Tuning a minibinder against bacterial ribonuclease P protein

The target is the protein component of bacterial ribonuclease P: MRFRPEQHLRRQDEIRVVRTEGRRFDARSFTAWWRPIPADPVTPRSLPRACVIASTAAVGNAVHRNRAKRRLRELFRAHQKQLPAQCDYLLIARAAMTQRPFPELEKNFLAACTQISAAVAKLPHG

The starting design is a 71-residue minibinder: QELSLPPNIEDAVLIYLSDPKSPEAKQDVLDVLKEYYRRNGESGESESFYEREFERAVRIVKAIEKLEAQQ

All structures and effects on binding here are computed, not measured, and reflect how a structure prediction model judges each interface.

1. S22N/D28L is predicted to impair binding severely. In the baseline, for now the starting design, Ser22 hydrogen-bonds to target Gln12, and Asp28 on helix 2 forms salt bridges with target Arg16 and Arg19. The mutant has no reliable docked position, plausibly because leucine cannot pair with those positive charges.

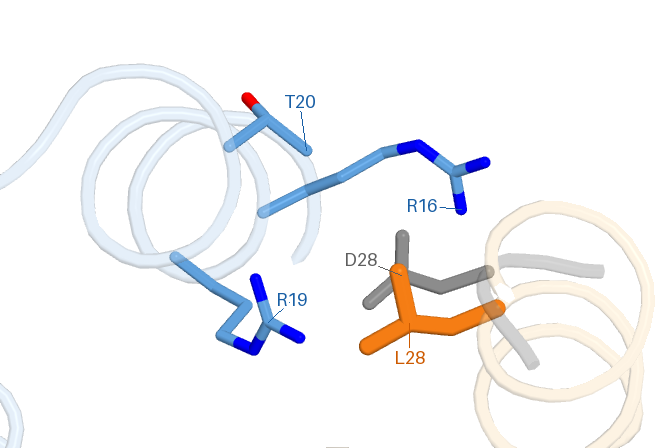
D28L near target Arg16, Arg19 and Thr20, with the old side chain gray, the new one orange and target residues blue. Dashes in these pictures mark polar contacts in a single prediction; the description keeps to bonds found in a majority of the models.

2. With D11E/A25G, predicted binding drops sharply. Binder Asp11, on helix 1, forms a salt bridge with target Arg24, hydrogen-bonds to Trp33 and rests against Ile92. Glutamate keeps the charge but may reach too far, while glycine at 25 could loosen helix 2. The model cannot settle on a placement.

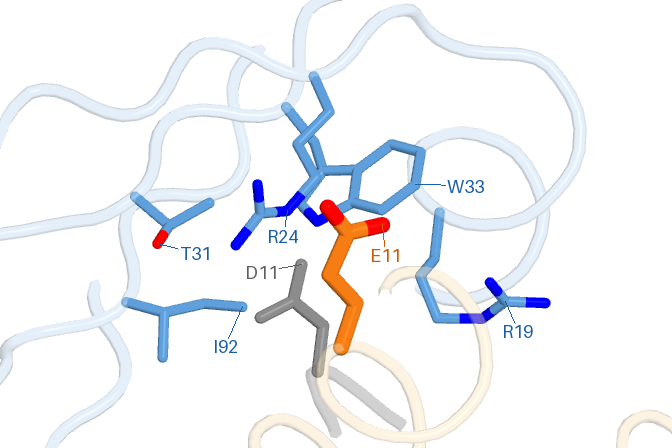
D11E laid onto the baseline pose, near target Arg24, Trp33 and Ile92.

3. A12W/S18Q is expected to impair binding heavily. On the binder's helix 1, Ala12 only grazes target Arg19, and Ser18 skims target Ile53, Ala54 and Ser55. Light contact need not mean spare room, and either larger side chain could explain why the docking becomes uncertain.

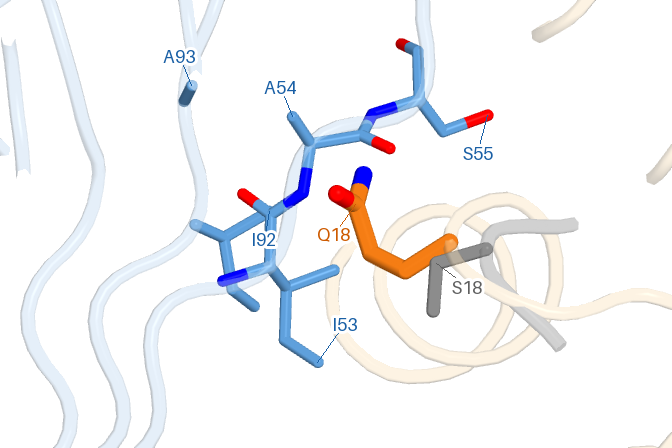
S18Q laid onto the baseline pose, beside target Ile53, Ala54 and Ser55.

4. For L14F/L17M/E24R, the model predicts badly impaired binding. Binder Leu14 sits against target Ile92, Leu17 brushes Ser55, and Glu24 meets Gln12. No dependable complex emerges. Phenylalanine may crowd helix 1, or the new arginine may be repelled by an arginine-rich target surface.

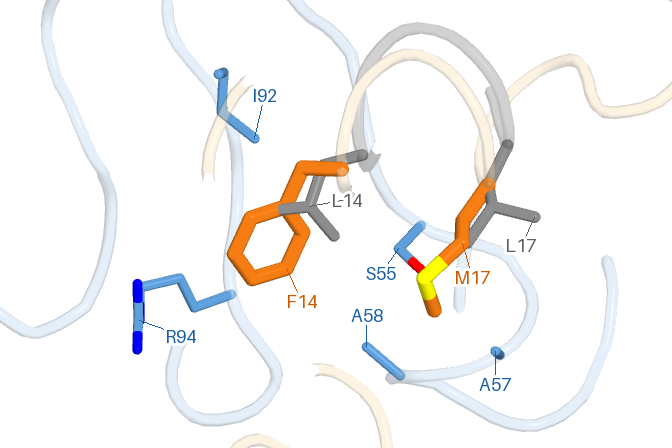
L14F and L17M near target Ser55, Ile92 and Arg94.

5. N8E/A25G brings a large predicted loss of binding. Binder Asn8 lies at the fringe of target Arg19 and Trp33, and Ala25 at the fringe of Gln12. Such faint contacts do not explain the failure to dock convincingly, though glycine's poor helix propensity is again a suspect.

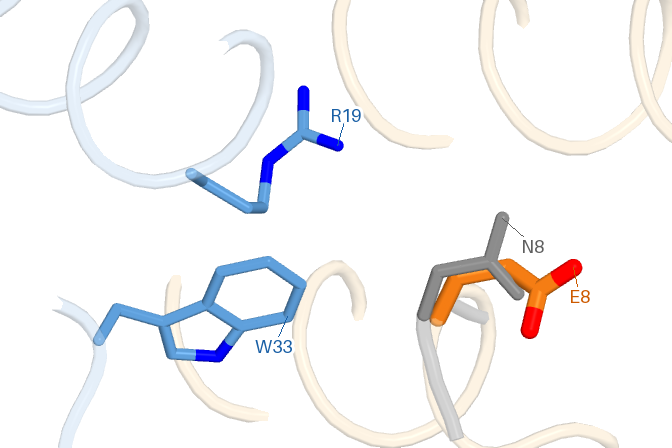
N8E beside target Arg19 and Trp33.

6. D11L/S18N/A25L is predicted to impair binding greatly. Leucine at binder position 11 can supply neither the salt bridge to target Arg24 nor the hydrogen bond to Trp33. Binder positions 18 and 25 also grow, so the unresolved binding mode has several possible causes.

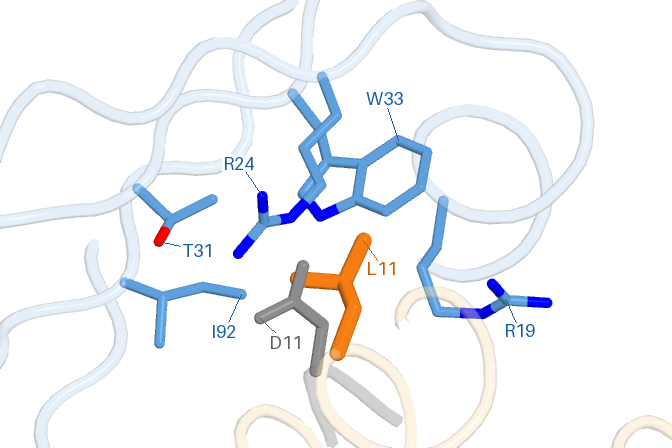
D11L laid onto the baseline pose, facing target Arg24, Trp33 and Ile92.

7. L14Q/E65Q leaves predicted binding about the same. Binder Gln14 leans on target Ile92 just as leucine did. On helix 3, Gln65 gives up glutamate's contact with target Thr56 and its hydrogen bond to the Ala57 backbone, settling against Ala57 and Ala58. Binder Ser18 gains contact with target Ser55. These changes may offset one another, and the baseline stays.

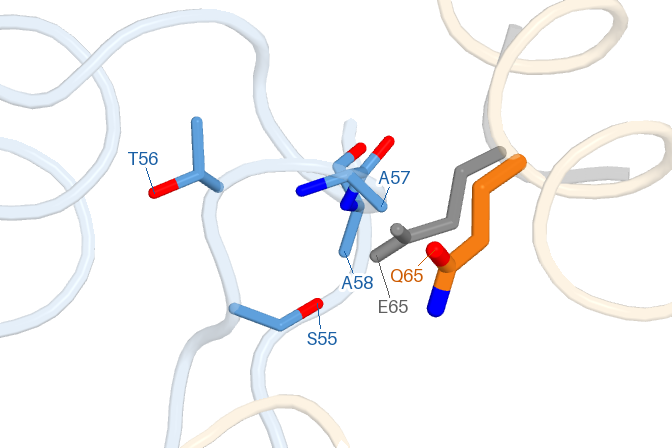
E65Q beside target Thr56, Ala57 and Ala58.

8. Binding is predicted to suffer badly with D11A/A12E. Alanine strips binder position 11 of the carboxylate that engages target Arg24 and Trp33. The new Glu12 could in principle pair with target Arg19, but the model finds no trustworthy arrangement of the chains.

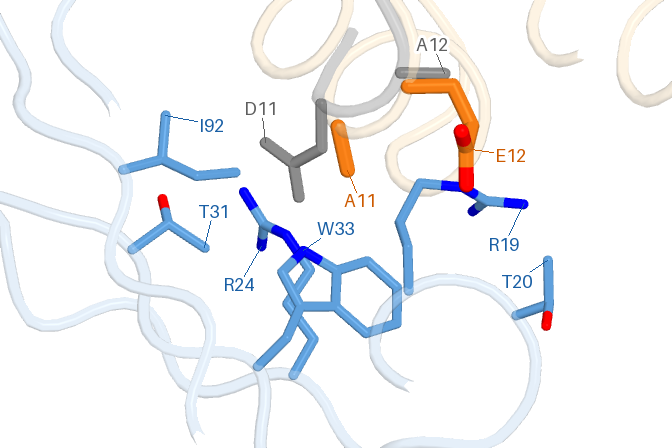
D11A and A12E laid onto the baseline pose, near target Arg19, Arg24 and Trp33.

9. S18E/D31A/E65K is computed to impair binding severely. Alanine removes the salt bridge from binder Asp31 to target Arg16, lysine brings positive charge near target Arg94, and glutamate lengthens binder position 18. Any of these could be why the mutant has no well-defined pose.

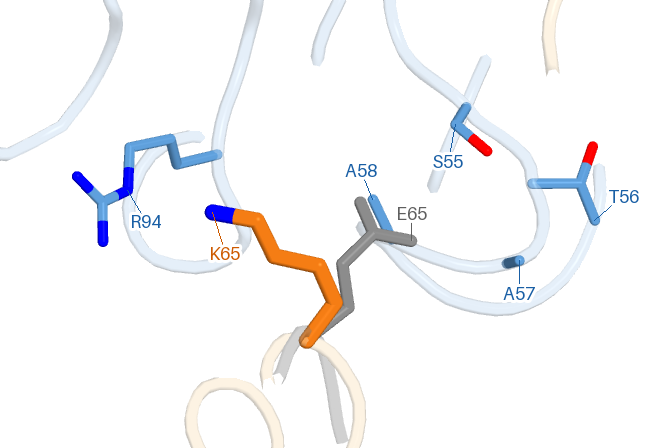
E65K near target Thr56, Ala57 and Arg94.

10. For P7M/D11Q, predicted binding falls steeply. Binder Pro7 and Asp11 both meet target Arg24, by packing and by charge respectively, and replacing them leaves the placement in doubt. Every substitution of Asp11 so far accompanies a large loss, suggesting that both its charge and its short reach matter, although none is tested alone.

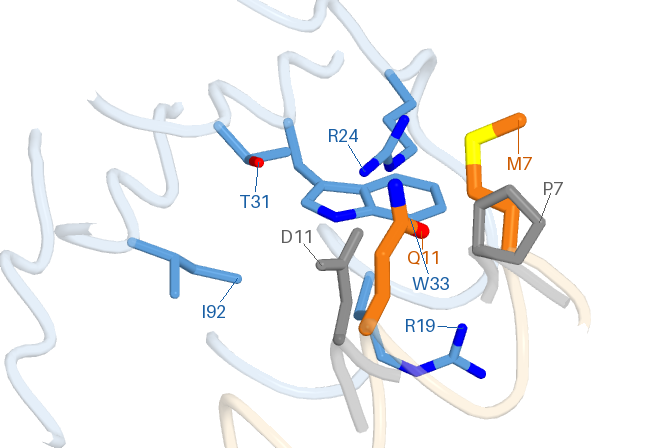
D11Q and P7M laid onto the baseline pose, near target Arg24 and Trp33.

11. E24Q/E68M is predicted to impair binding. Binder Gln24 leaves target Gln12 and only brushes Arg16. On helix 3, Met68 trades a salt bridge with target Arg94 for packing against Arg94 and Ala95. Binder Glu65 takes over the salt bridge and hydrogen-bonds to the Ala95 backbone, and binder Leu14 reaches Arg94, but this apparently does not compensate.

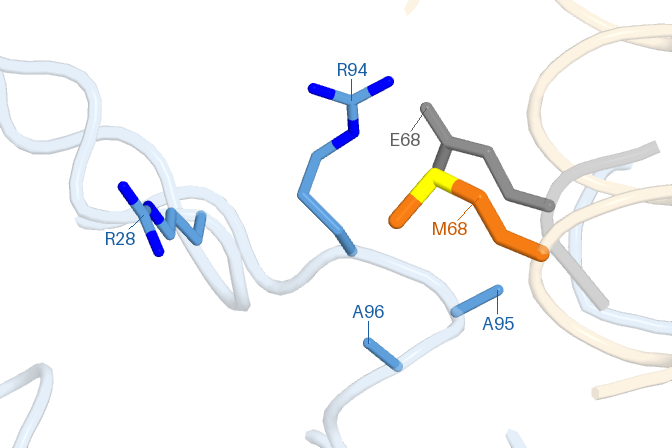
E68M beside target Arg94 and Ala95.

12. D28E/E68Y strongly impairs predicted binding. Tyrosine cannot reproduce the salt bridge from binder Glu68 to target Arg94. Glutamate at binder position 28 preserves the charge, but its extra methylene may misalign it with target Arg16 and Arg19. The modelled complex is too uncertain to tell which matters.

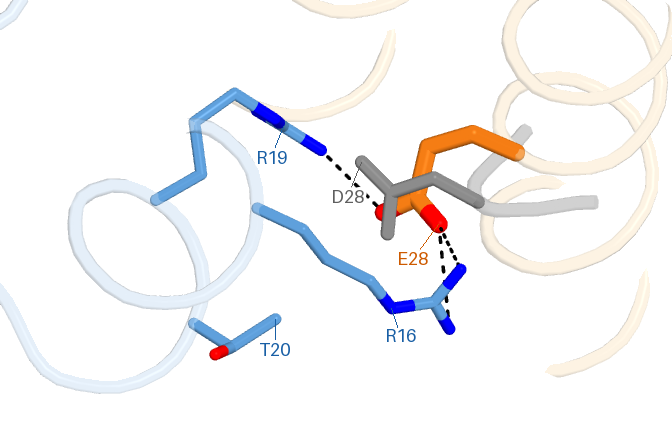
D28E facing target Arg16 and Arg19.

13. The model expects E10D/D31E/E68D to impair binding. Every charge is conserved, and binder Asp10 still pairs with target Arg94. However, binder Glu31 loses the salt bridge to target Arg16, and Asp68 loses the one to Arg94, making a backbone hydrogen bond to Gln99 instead. Binder Asp28 also stops packing against Arg16. Side-chain length seems to matter alongside charge.

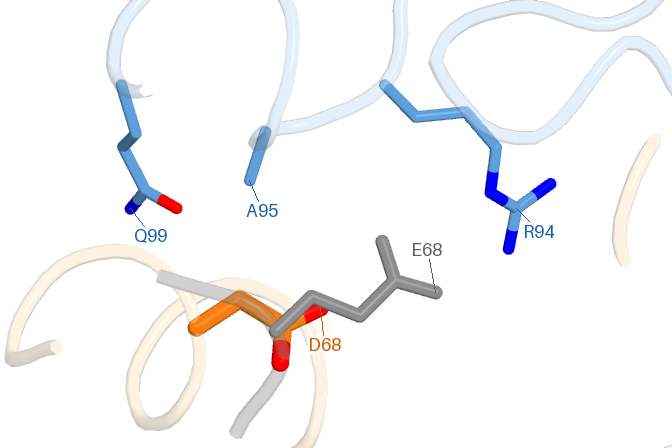
E68D near target Arg94, Ala95 and Gln99.

14. S18D/E45K is predicted to improve binding. Where serine only skimmed the surface, binder Asp18 nestles against target Ile53 and Ala54, hydrogen-bonds to the Ala54 backbone, and forms salt bridges with Arg65 and Lys69. Its own backbone also bonds to Arg65. Binder Lys45, in a loop, makes no lasting target contact, so Asp18 is the likelier cause, though it is not isolated. A short acid may fit where glutamine, asparagine and glutamate did not. This mutant becomes the baseline.

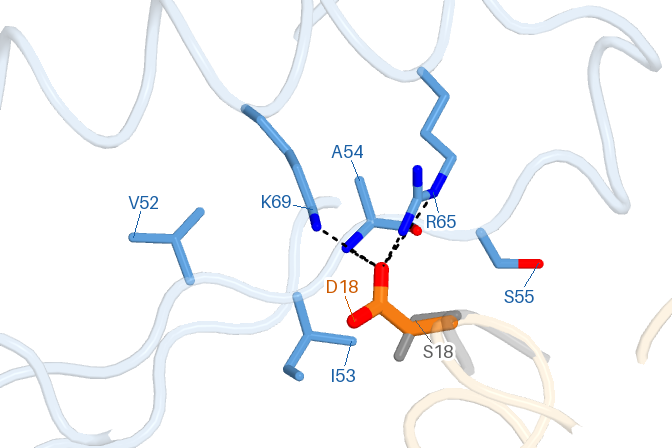
S18D among target Ile53, Ala54, Arg65 and Lys69.

15. With N8D/E10H/E24I, predicted binding improves. Binder Ile24 extends glutamate's contact with target Gln12 to Asp13 and Arg16, probably by lying against their aliphatic parts. Binder Asp8 stays peripheral, and His10 gives up the salt bridge to target Arg94, which is evidently dispensable here. All three substitutions are carried forward.

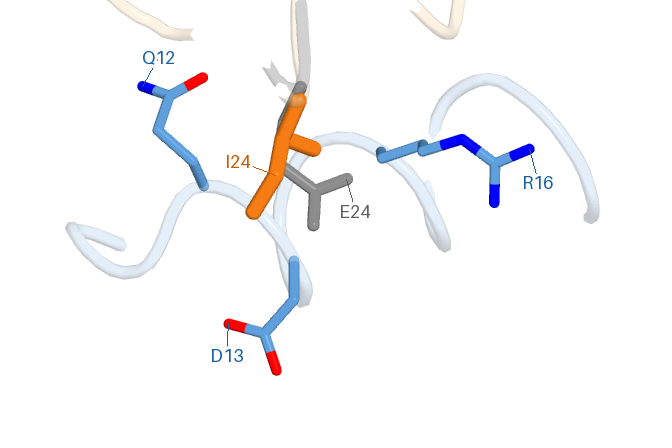
E24I against target Gln12, Asp13 and Arg16.

16. D8N/S43G/E68L makes no clear difference to predicted binding. The restored binder Asn8 rests against target Trp33, while loop position 43 stays out of contact. Binder Leu68 loses the salt bridge to target Arg94, so that pairing is either not essential or offset by the other substitutions. The baseline is unchanged.

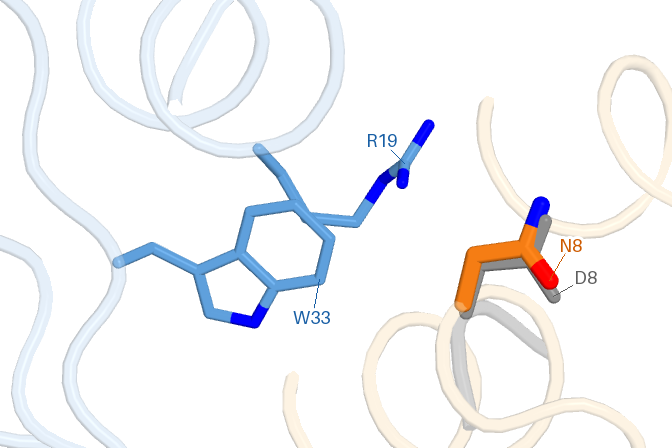
D8N beside target Arg19 and Trp33.

17. The model predicts that V32T/F54L improves binding. Valine at position 32 of helix 2 had no persistent target contact, but the similarly shaped threonine offers a hydroxyl that hydrogen-bonds to target Arg19. Binder Ala12 now meets that arginine more fully too. Leu54, on helix 3, stays off the interface, though it could contribute indirectly. Both substitutions join the baseline.

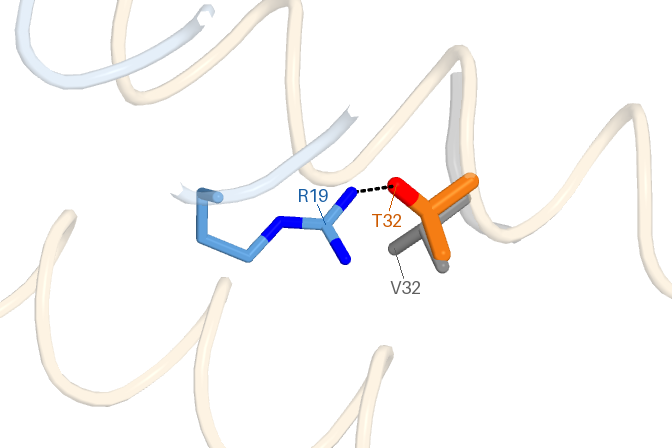
V32T next to target Arg19.

18. E65Q/E68Y is predicted to impair binding severely. Both binder glutamates form salt bridges with target Arg94 in the baseline, and neither replacement can. Gln65 extends its packing to target Val59, and Tyr68 lies against Ala95 and hydrogen-bonds to Gln99. Elsewhere, binder Asp18 loses its hydrogen bonds to target Ala54 and Arg65. Earlier mutants tolerated losing one of these acids, so losing both may be what disturbs the fit, or tyrosine may be too bulky.

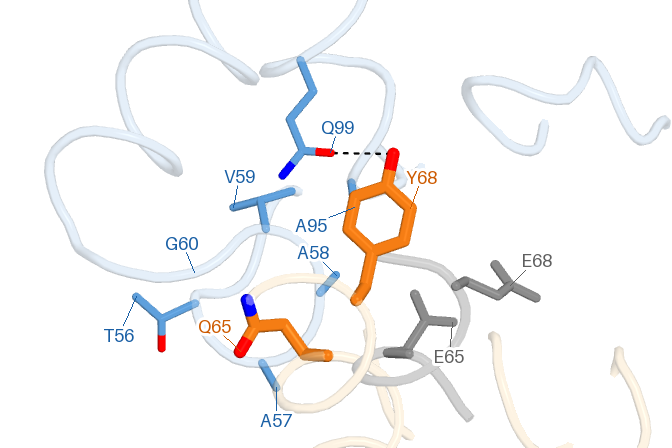
E65Q and E68Y near target Ala57, Ala58, Val59, Ala95 and Gln99.

19. For I24Y/D31M, the predicted loss of binding is large. Binder Tyr24 keeps contact with target Gln12 but lets go of Asp13 and Arg16. Binder Met31 touches Arg16 but cannot form aspartate's salt bridge. Together they appear to loosen helix 2's hold on that arginine, and the baseline stands.

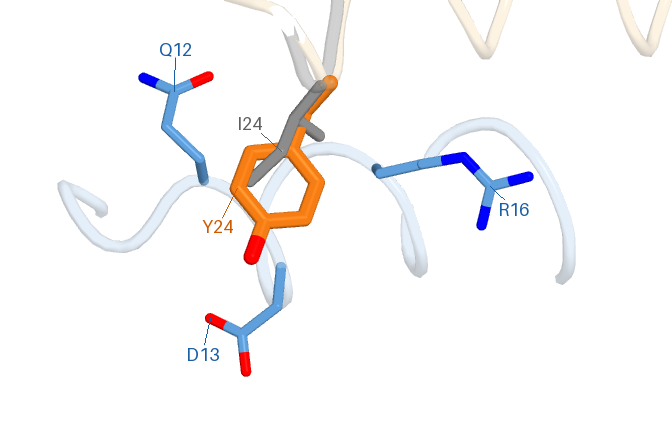
I24Y near target Gln12, Asp13 and Arg16.

The best design overall is mutant 17, which carries N8D/E10H/S18D/E24I/V32T/E45K/F54L and is predicted to bind far better than the starting design: QELSLPPDIHDAVLIYLDDPKSPIAKQDVLDTLKEYYRRNGESGKSESFYERELERAVRIVKAIEKLEAQQ

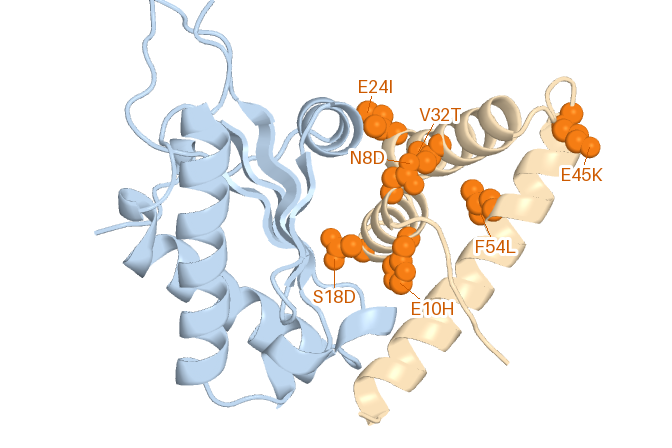
The final complex, with the target pale blue, the binder pale orange and side chains that differ from the start as orange spheres.

Against this target, the predictions favor acids of the proper length around a small hydrophobic patch. On binder helix 1, that means Asp11 for target Arg24 and Trp33, and Asp18 for target Arg65, Lys69 and the Ala54 backbone. Between them, binder Leu14 and Ile15 cover target Ile92, with Ile15 also reaching Ile53 and Leu90. Position 14 can accept glutamine, while Ile15 is untested.

On helix 2, the model prefers Asp28 for target Arg16 and Arg19, Asp31 for Arg16, a small hydroxyl at 32 for Arg19, and a compact hydrophobic side chain such as isoleucine at 24. On helix 3, it favors keeping at least one of the glutamates at 65 and 68 facing target Arg94.

The predictions argue against replacing binder Asp11, Asp28 or Asp31, even with glutamate. They also disfavor bulky aromatics at binder positions 12, 14, 24 and 68, glycine or leucine at 25, and positive charge at 24 or 65. Because every mutant combines substitutions, each of these preferences is an inference from the pattern.